The target is segregation and condensation protein B.

Target sequence: MNEPALESILEAALLAAGEPLSVEQLRGLFPEEAQPAPRDIEAALVRLQGQLDGRGVVLRQVASGYRLQVPETFAPWVARLWEEKPARYSRAILETLAIIAYRQPITRGEIEEIRGVSLSSSIMRTLQERGWVRVAGHRDAPGRPAVYATTRDFLDHFNLAGLSDLPSLMELGDHGPEHPELDLEMPV

Starting binder: QEKEVLKKFEELLKKHYPSGEEFYKKIKEKVKKRKPKNNEELFMASFEEVKKDPVFKELREYFKNSPDAFEFAEFLLYAIALIFFLKIKAEQ

The two are predicted to dock like this:
Amino acid sequence: MNEPALESILEAALLAAGEPLSVEQLRGLFPEEAQPAPRDIEAALVRLQGQLDGRGVVLRQVASGYRLQVPETFAPWVARLWEEKPARYSRAILETLAIIAYRQPITRGEIEEIRGVSLSSSIMRTLQERGWVRVAGHRDAPGRPAVYATTRDFLDHFNLAGLSDLPSLMELGDHGPEHPELDLEMPV
Amino acid sequence: QEKEVLKKFEELLKKHYPSGEEFYKKIKEKVKKRKPKNNEELFMASFEEVKKDPVFKELREYFKNSPDAFEFAEFLLYAIALIFFLKIKAEQ
Repeated sequence: MNEPALESILEAALLAAGEPLSVEQLRGLFPEEAQPAPRDIEAALVRLQGQLDGRGVVLRQVASGYRLQVPETFAPWVARLWEEKPARYSRAILETLAIIAYRQPITRGEIEEIRGVSLSSSIMRTLQERGWVRVAGHRDAPGRPAVYATTRDFLDHFNLAGLSDLPSLMELGDHGPEHPELDLEMPV
Repeated sequence: QEKEVLKKFEELLKKHYPSGEEFYKKIKEKVKKRKPKNNEELFMASFEEVKKDPVFKELREYFKNSPDAFEFAEFLLYAIALIFFLKIKAEQ
């Protein structure tokens, strides 16, 4: 038997792709008559993750699937490969992104109410151009205002499998059972 | 798979505070001393006090040379500030 192990095939594909691959995309690497079941792909990914333990590469699950990346512990050395650093985003952009992430679906007016200041069109445009925020629909109210939500690209960028990976009030307090009043008012 | 920034945040939180509730109470006390008069001032006070706190100072320093992780640490700063702002507002 000279065929490569399933997890080795998946490792090669994840390395070559340079972007996250879903379980279905990984299944698509095989002819229809030889496609592994989704659970077999997932089991192979678990084995791959175990084989990578202690190495310079880690398997990460993000919203769009799985990818290989460098563990943060190697950042002191690996960061020296880069001649440029990413531009910082303004406080207004990160504030707005956080509000959307926690209170979505949300309108511009609702964001402004929370912030206490007007939201410039350039902030929302920047978030949409980065692909982190999208129009998720419109509220059935006068003016039919757009409601905004985060995207899968937002989750991938921050290495999240889903919004539930973000801290909540329940996770920060052993005795914090309450939702903020704004959360209780948001769904309308 | 572990989320490295979130895991480090939890470690620093436990290093500096007995619980997340004690972290919140510390920030709330400092925010109230600033006597914010409206939502804008309350949010900015919450943000500044969280940013100055050793938990976030050390978190941001730890990831300063990892651009993606630092960007998430910055986002997390605003997320925690928002959570505390909403809790303080709800208690008024």

Nothing here was tested in an assay, and all structures and effects on binding are a model's predictions.

The first variant, E40K/A79G, changes helices 3 and 5 of the binder and is predicted to be deleterious. In the starting design, which serves as the parent, E40 rests against target V117 and A79 against target Y102. With both mutations, the model cannot place the binder with confidence. Lysine reverses a charge, while glycine removes a packing methyl group and tends to destabilize helices, so either mutation or both could be responsible.

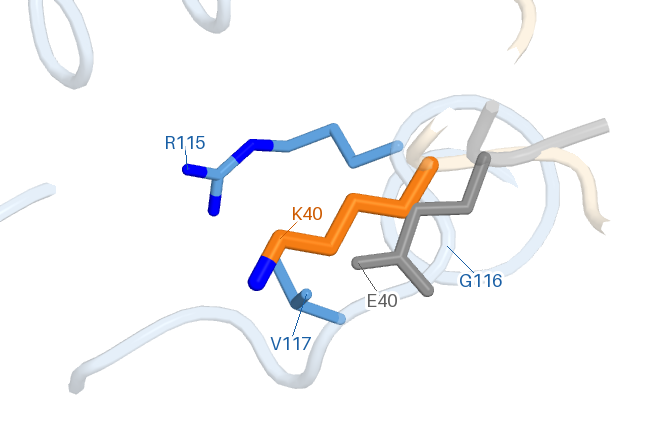
Binder mutation E40K near target R115, G116 and V117, with the old side chain in gray, the new one in orange and target residues in blue. Dashes in these pictures mark polar contacts in a single prediction; only those that persist from model to model count as bonds in the text.

K87F, in helix 5, is computed to be strongly unfavorable. The parent's lysine has no stable contact with the target, yet the variant yields no reliable complex, so the loss of a lysine contact does not explain the result. A bulky aromatic ring may be hard to accommodate at this end of the helix.

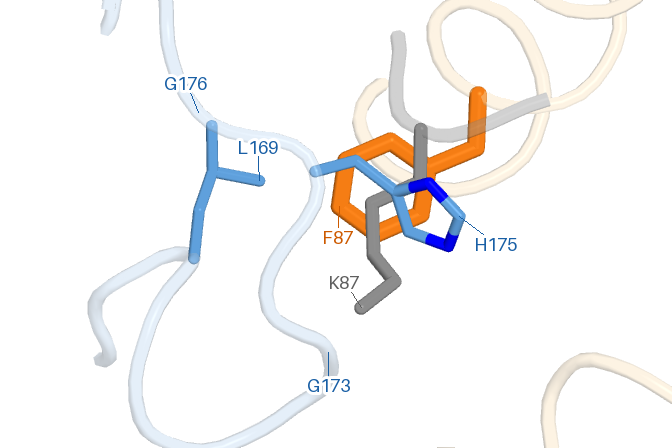
Binder mutation K87F near target L169, G173, H175 and G176.

Q1H/F9Y, which alters the N-terminus and helix 1, gives a poorer predicted binder. In the parent, Q1 only grazes target Q49, and F9 has no consistent partner on the target. The variant's docking is uncertain, and these sparse contacts offer no explanation or basis for blaming one mutation over the other.

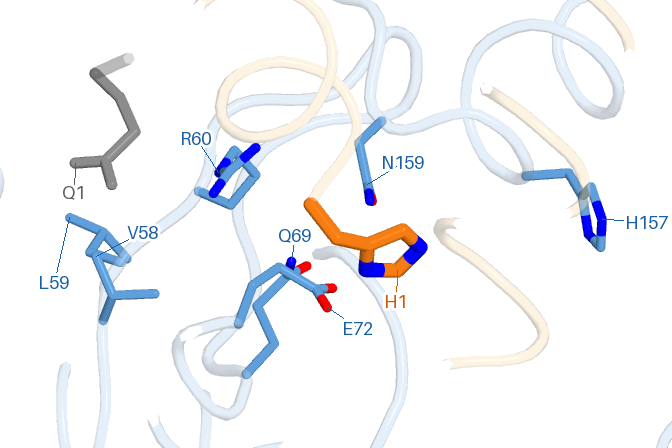
Binder mutation Q1H, superimposed on the parent's pose, near target R60, Q69, E72 and N159.

With F72Y in helix 5, the modelled interface deteriorates sharply. Binder F72 sits against a hydrophobic cluster formed by target F158, L160 and L166, and the tyrosine variant has no well-defined binding mode. The only addition is a hydroxyl group, which would probably have to shed water among these nonpolar side chains without gaining a hydrogen bond in return.

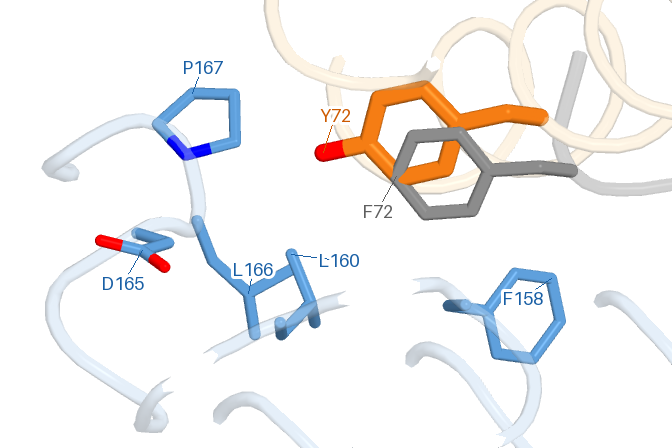
Binder mutation F72Y beside target F158, L160 and L166.

E2S, at the start of helix 1, is predicted to improve binding. The glutamate residue makes a backbone hydrogen bond with target R60, whereas serine bonds to the backbone of target F158 and N159. Binder Q1 also gains packing against target E72, while binder K3 loses its salt bridge to target D165. A short polar residue seems to let the helix tip approach the target's main chain, which may outweigh the lost ion pair. This variant becomes the parent.

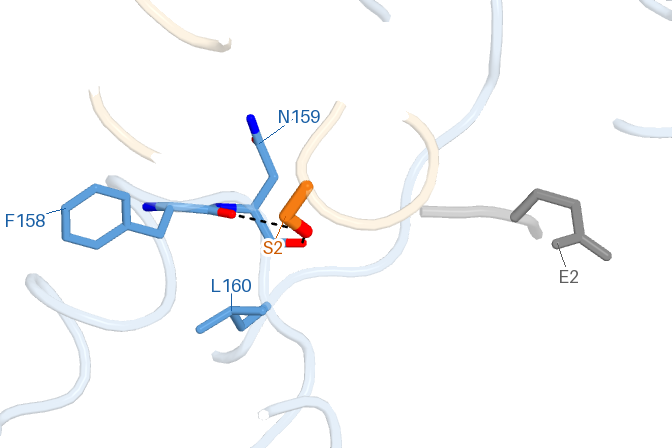
Binder mutation E2S, with the two binders superimposed, beside target F158, N159 and L160.

The helix 3 pair F43W/M44N is computed to be favorable. Tryptophan preserves the phenylalanine's packing against target E95 and adds a hydrogen bond to it, as an indole NH can and a phenyl ring cannot. Asparagine replaces the methionine's packing against target R91 with a hydrogen bond. Elsewhere, binder F47 gains contact with R91 and binder F63 loses contact with target E72. Both new residues plausibly suit this charged patch, though their contributions cannot be separated, and both are carried forward.

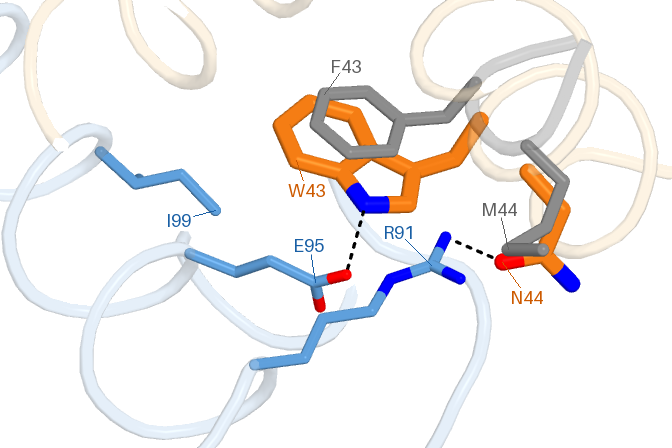
Binder mutations F43W/M44N beside target R91, E95 and I99.

K87G is predicted to be neutral. In this parent the helix 5 lysine only brushes target L172, G173 and H175, and glycine is similarly peripheral to target L169 and H175. Binder Y24 picks up a contact with L172. The lysine side chain appears to contribute little, but removing it brings no advantage, so the parent is retained.

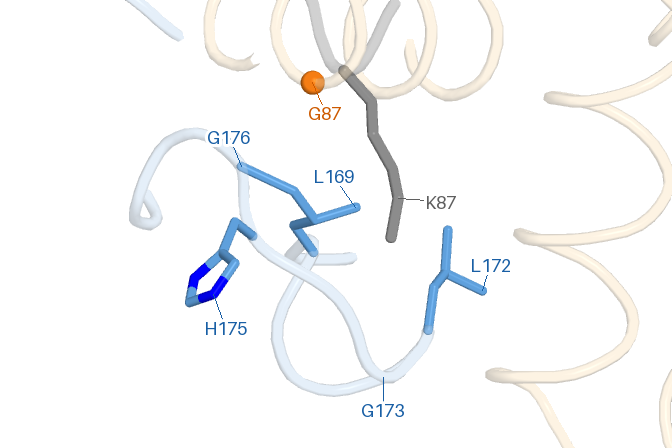
Binder mutation K87G near target L169, L172, G173 and H175.

At the N-terminus, Q1M leaves predicted binding essentially unchanged. Glutamine forms hydrogen bonds with target E72 and N159 and lies against E72, while methionine makes packing contacts with target E72, F158 and N159. The broader packing may compensate for the lost polar bonds. The parent keeps Q1.

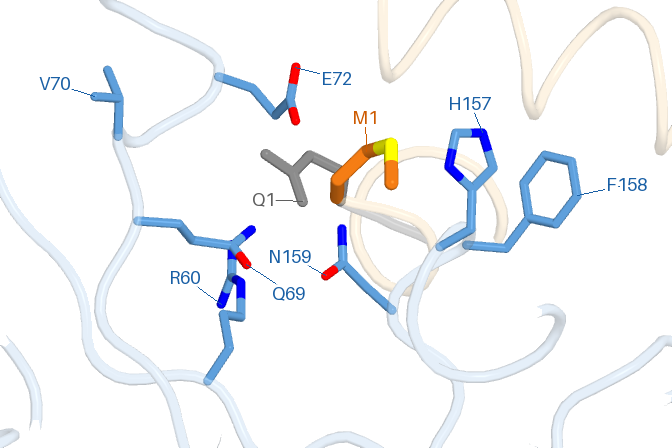
Binder mutation Q1M beside target E72, F158 and N159.

N39D, in helix 3, is predicted to impair binding. Asparagine forms a hydrogen bond with the backbone of target E113, whereas aspartate makes only glancing contact with target E113, R115 and G116. The two side chains are nearly identical in shape, but a carboxylate cannot donate a hydrogen bond to a backbone carbonyl. Loss of that donor is the likely cost, perhaps compounded by placing a negative charge near a glutamate.

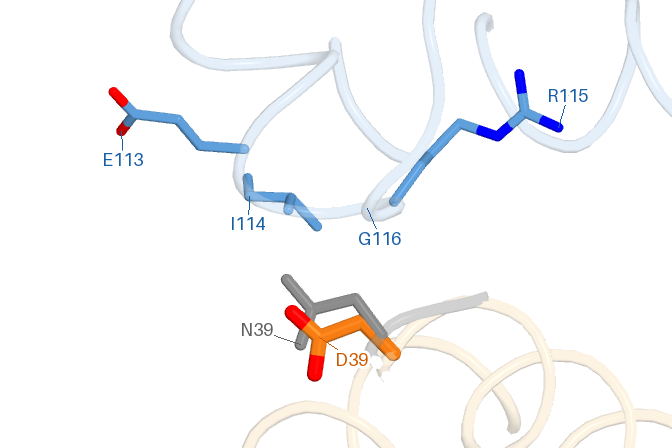
Binder mutation N39D beside target E113, I114, R115 and G116.

F75V gives a much poorer predicted binder. From helix 5, F75 reaches target L97, A98, F154, F158 and L166, and with valine in its place the model finds no dependable arrangement of the two proteins. Valine is also hydrophobic, but it is probably too short to fill this pocket, and its β-branching is less suited to a helix.

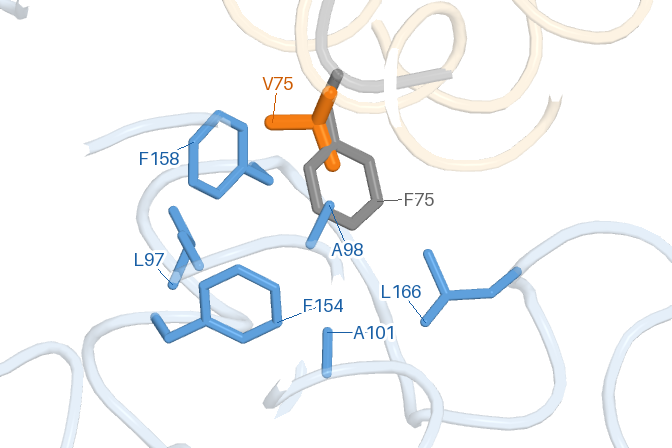
Binder mutation F75V among target L97, A98, A101, F154, F158 and L166.

F75T, at the same position, is predicted to be strongly deleterious. The ring that engages the hydrophobic pocket is again removed, and the binder's placement again becomes uncertain. Threonine is about the size of valine but carries a hydroxyl. Since the polar and nonpolar replacements both fare badly, the loss of a large aromatic surface is a simpler explanation than polarity.

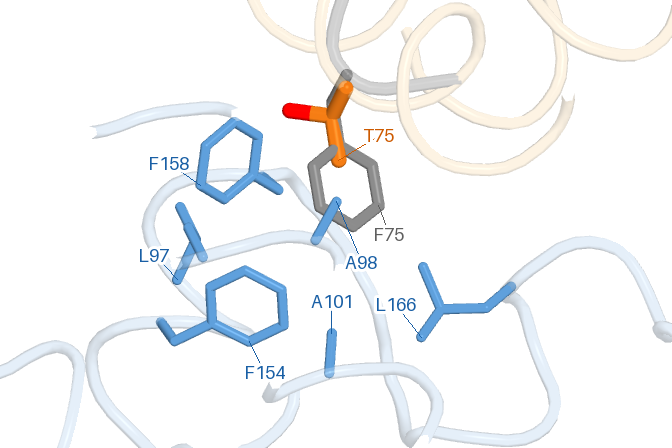
Binder mutation F75T among target L97, A98, A101, F154, F158 and L166.

Farther along helix 5, L86R is computed to be highly unfavorable. Leucine lies against target R103, and the mutation puts a second positive charge close to that arginine, making repulsion the probable cause. An arginine on the target offers methylene groups and a flat face for packing, so an uncharged hydrophobic residue can be a suitable neighbor.

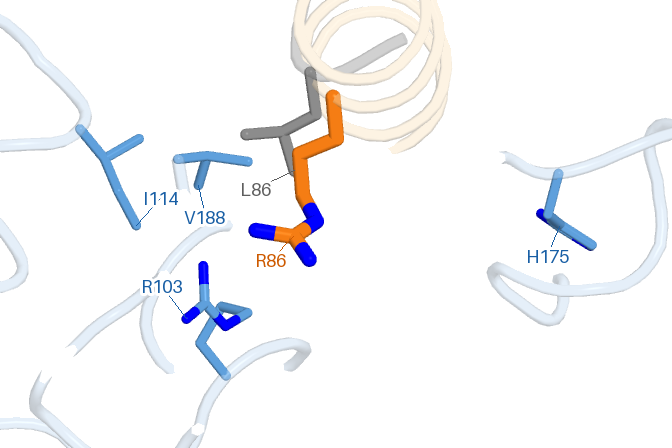
Binder mutation L86R near target R103, I114 and H175.

With E48T in helix 3, the modelled interface neither improves nor deteriorates appreciably. Glutamate forms a salt bridge with target R91, while threonine has no persistent target contact. The bridge seems to be worth little, as is common when water competes for both charges. The mutation is not adopted.

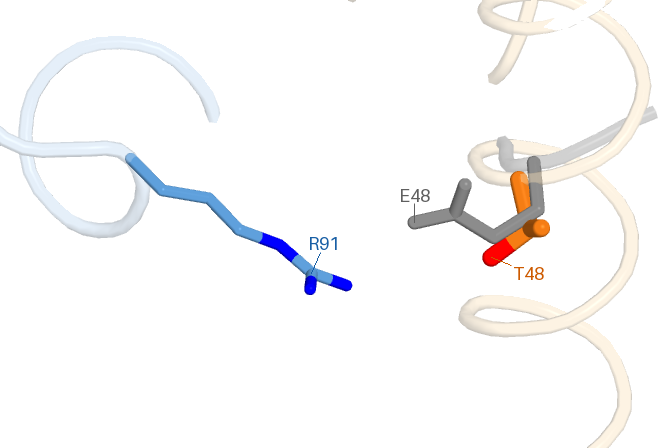
Binder mutation E48T near target R91.

A69Y, early in helix 5, is predicted to be neutral. Alanine touches target E72, and tyrosine keeps that contact while adding a hydrogen bond to the same residue's backbone. There appears to be room for a large side chain, but the new bond may only repay the cost of ordering and desolvating it. Alanine stays in the parent.

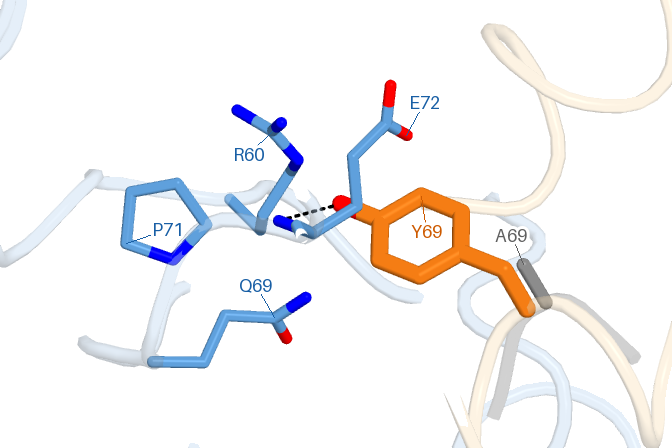
Binder mutation A69Y near target R60, Q69, P71 and E72.

With F47V in helix 3, the modelled interface improves greatly. Valine lies against target R91 just as phenylalanine does, and the new contacts arise elsewhere: binder E40 meets target G116, and binder W43 and L82 both meet target I114. This pattern suggests that the larger ring keeps neighboring residues from settling against the target, so that a smaller side chain allows a closer overall fit. The variant becomes the parent.

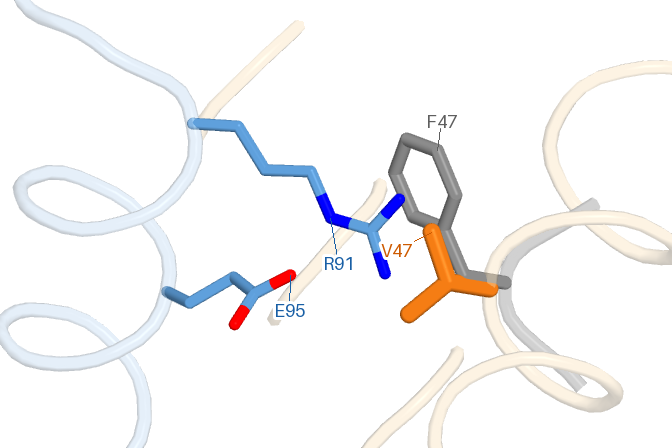
Binder mutation F47V beside target R91 and E95.

K87N has little computed effect on binding and is not kept. In the current parent, the helix 5 lysine bonds to the backbone of target G173 and touches target D174. Asparagine maintains neither interaction, and binder F72 and L76 lose contact with target L160 and P167, respectively. As with glycine, the tolerance suggests that contacts from position 87 to this target loop are dispensable.

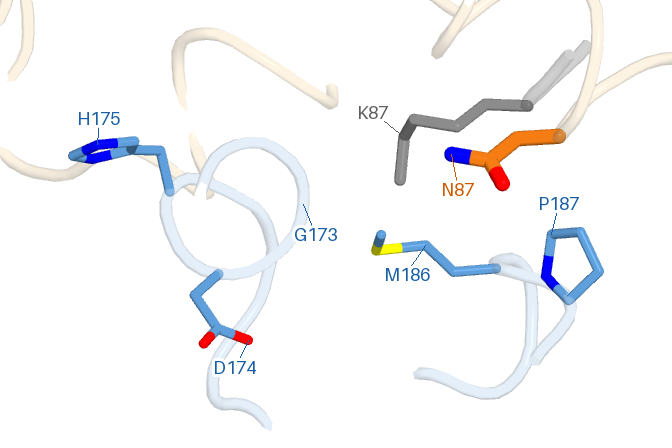
Binder mutation K87N near target G173, D174 and H175.

I83R, also in helix 5, is predicted to be neutral. Arginine retains the isoleucine's packing against target L169 and L172 and adds a hydrogen bond to the L169 backbone, while binder F72 loses contact with target L160. Its long aliphatic stem can apparently stand in for a hydrophobic residue here, presumably because the charged tip need not be buried. The parent keeps I83.

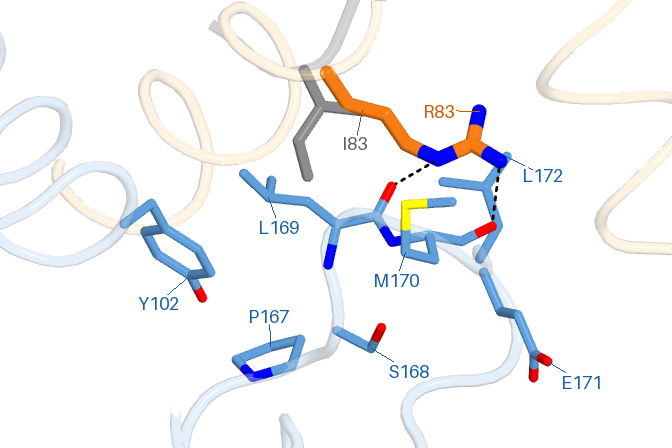
Binder mutation I83R near target Y102, L169 and L172.

E74W gives a predicted binder comparable to the parent and is not adopted. Both side chains only skim target L94 from helix 5, so the large indole seems to find no pocket to fill. Binder I80 gains contact with target P167, while binder Q1 loses its hydrogen bond to target N159, and binder F75 and L82 lose packing against target A101 and I114, respectively. These shifts have no clear net effect.

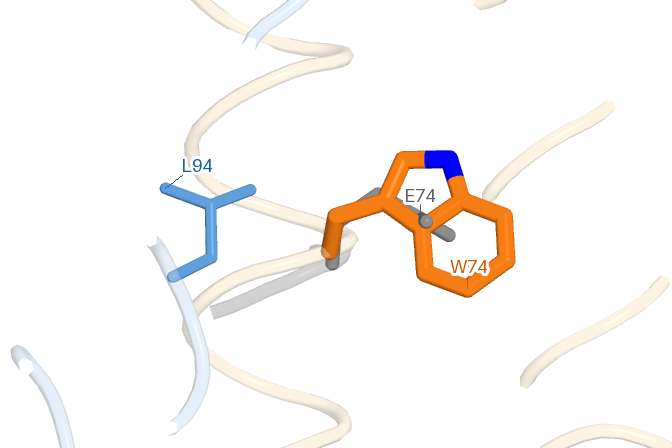
Binder mutation E74W near target L94.

The best design overall carries E2S/F43W/M44N/F47V. It is a far better predicted binder than the starting design, and its interface is modelled with confidence.

Final binder: QSKEVLKKFEELLKKHYPSGEEFYKKIKEKVKKRKPKNNEELWNASVEEVKKDPVFKELREYFKNSPDAFEFAEFLLYAIALIFFLKIKAEQ

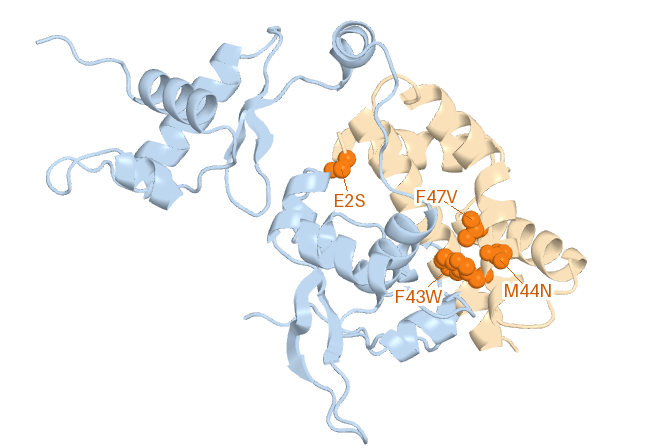
The whole final complex, with the target in pale blue, the binder in pale orange and the side chains that differ from the start as orange spheres.

Against this target, the predictions favor a hydrophobic face on binder helix 5, anchored by two phenylalanines. F75 occupies the pocket lined by target L97, A98, A101, F154, F158 and L166, and F72 meets target F158, L160 and L166. Binder L76, Y78, A79, L82, I83 and F85 extend this face, and L86 provides an uncharged partner for target R103.

Around that core, the predictions favor well-placed hydrogen bonds and a close fit. Serine at binder position 2 and asparagine at 39 engage the target's backbone, the W43/N44 pair bonds to target E95 and R91, and a compact valine at 47 is much preferred to phenylalanine alongside that pair. Binder positions 1, 48, 69, 74 and 83 tolerate the single mutations tried, and 87 accepts glycine or asparagine, all without predicted gain. The changes to avoid are a small β-branched residue at 75, a ring hydroxyl at 72, a positive charge at 86, aspartate at 39 and phenylalanine at 87, along with the combinations E40K/A79G and Q1H/F9Y.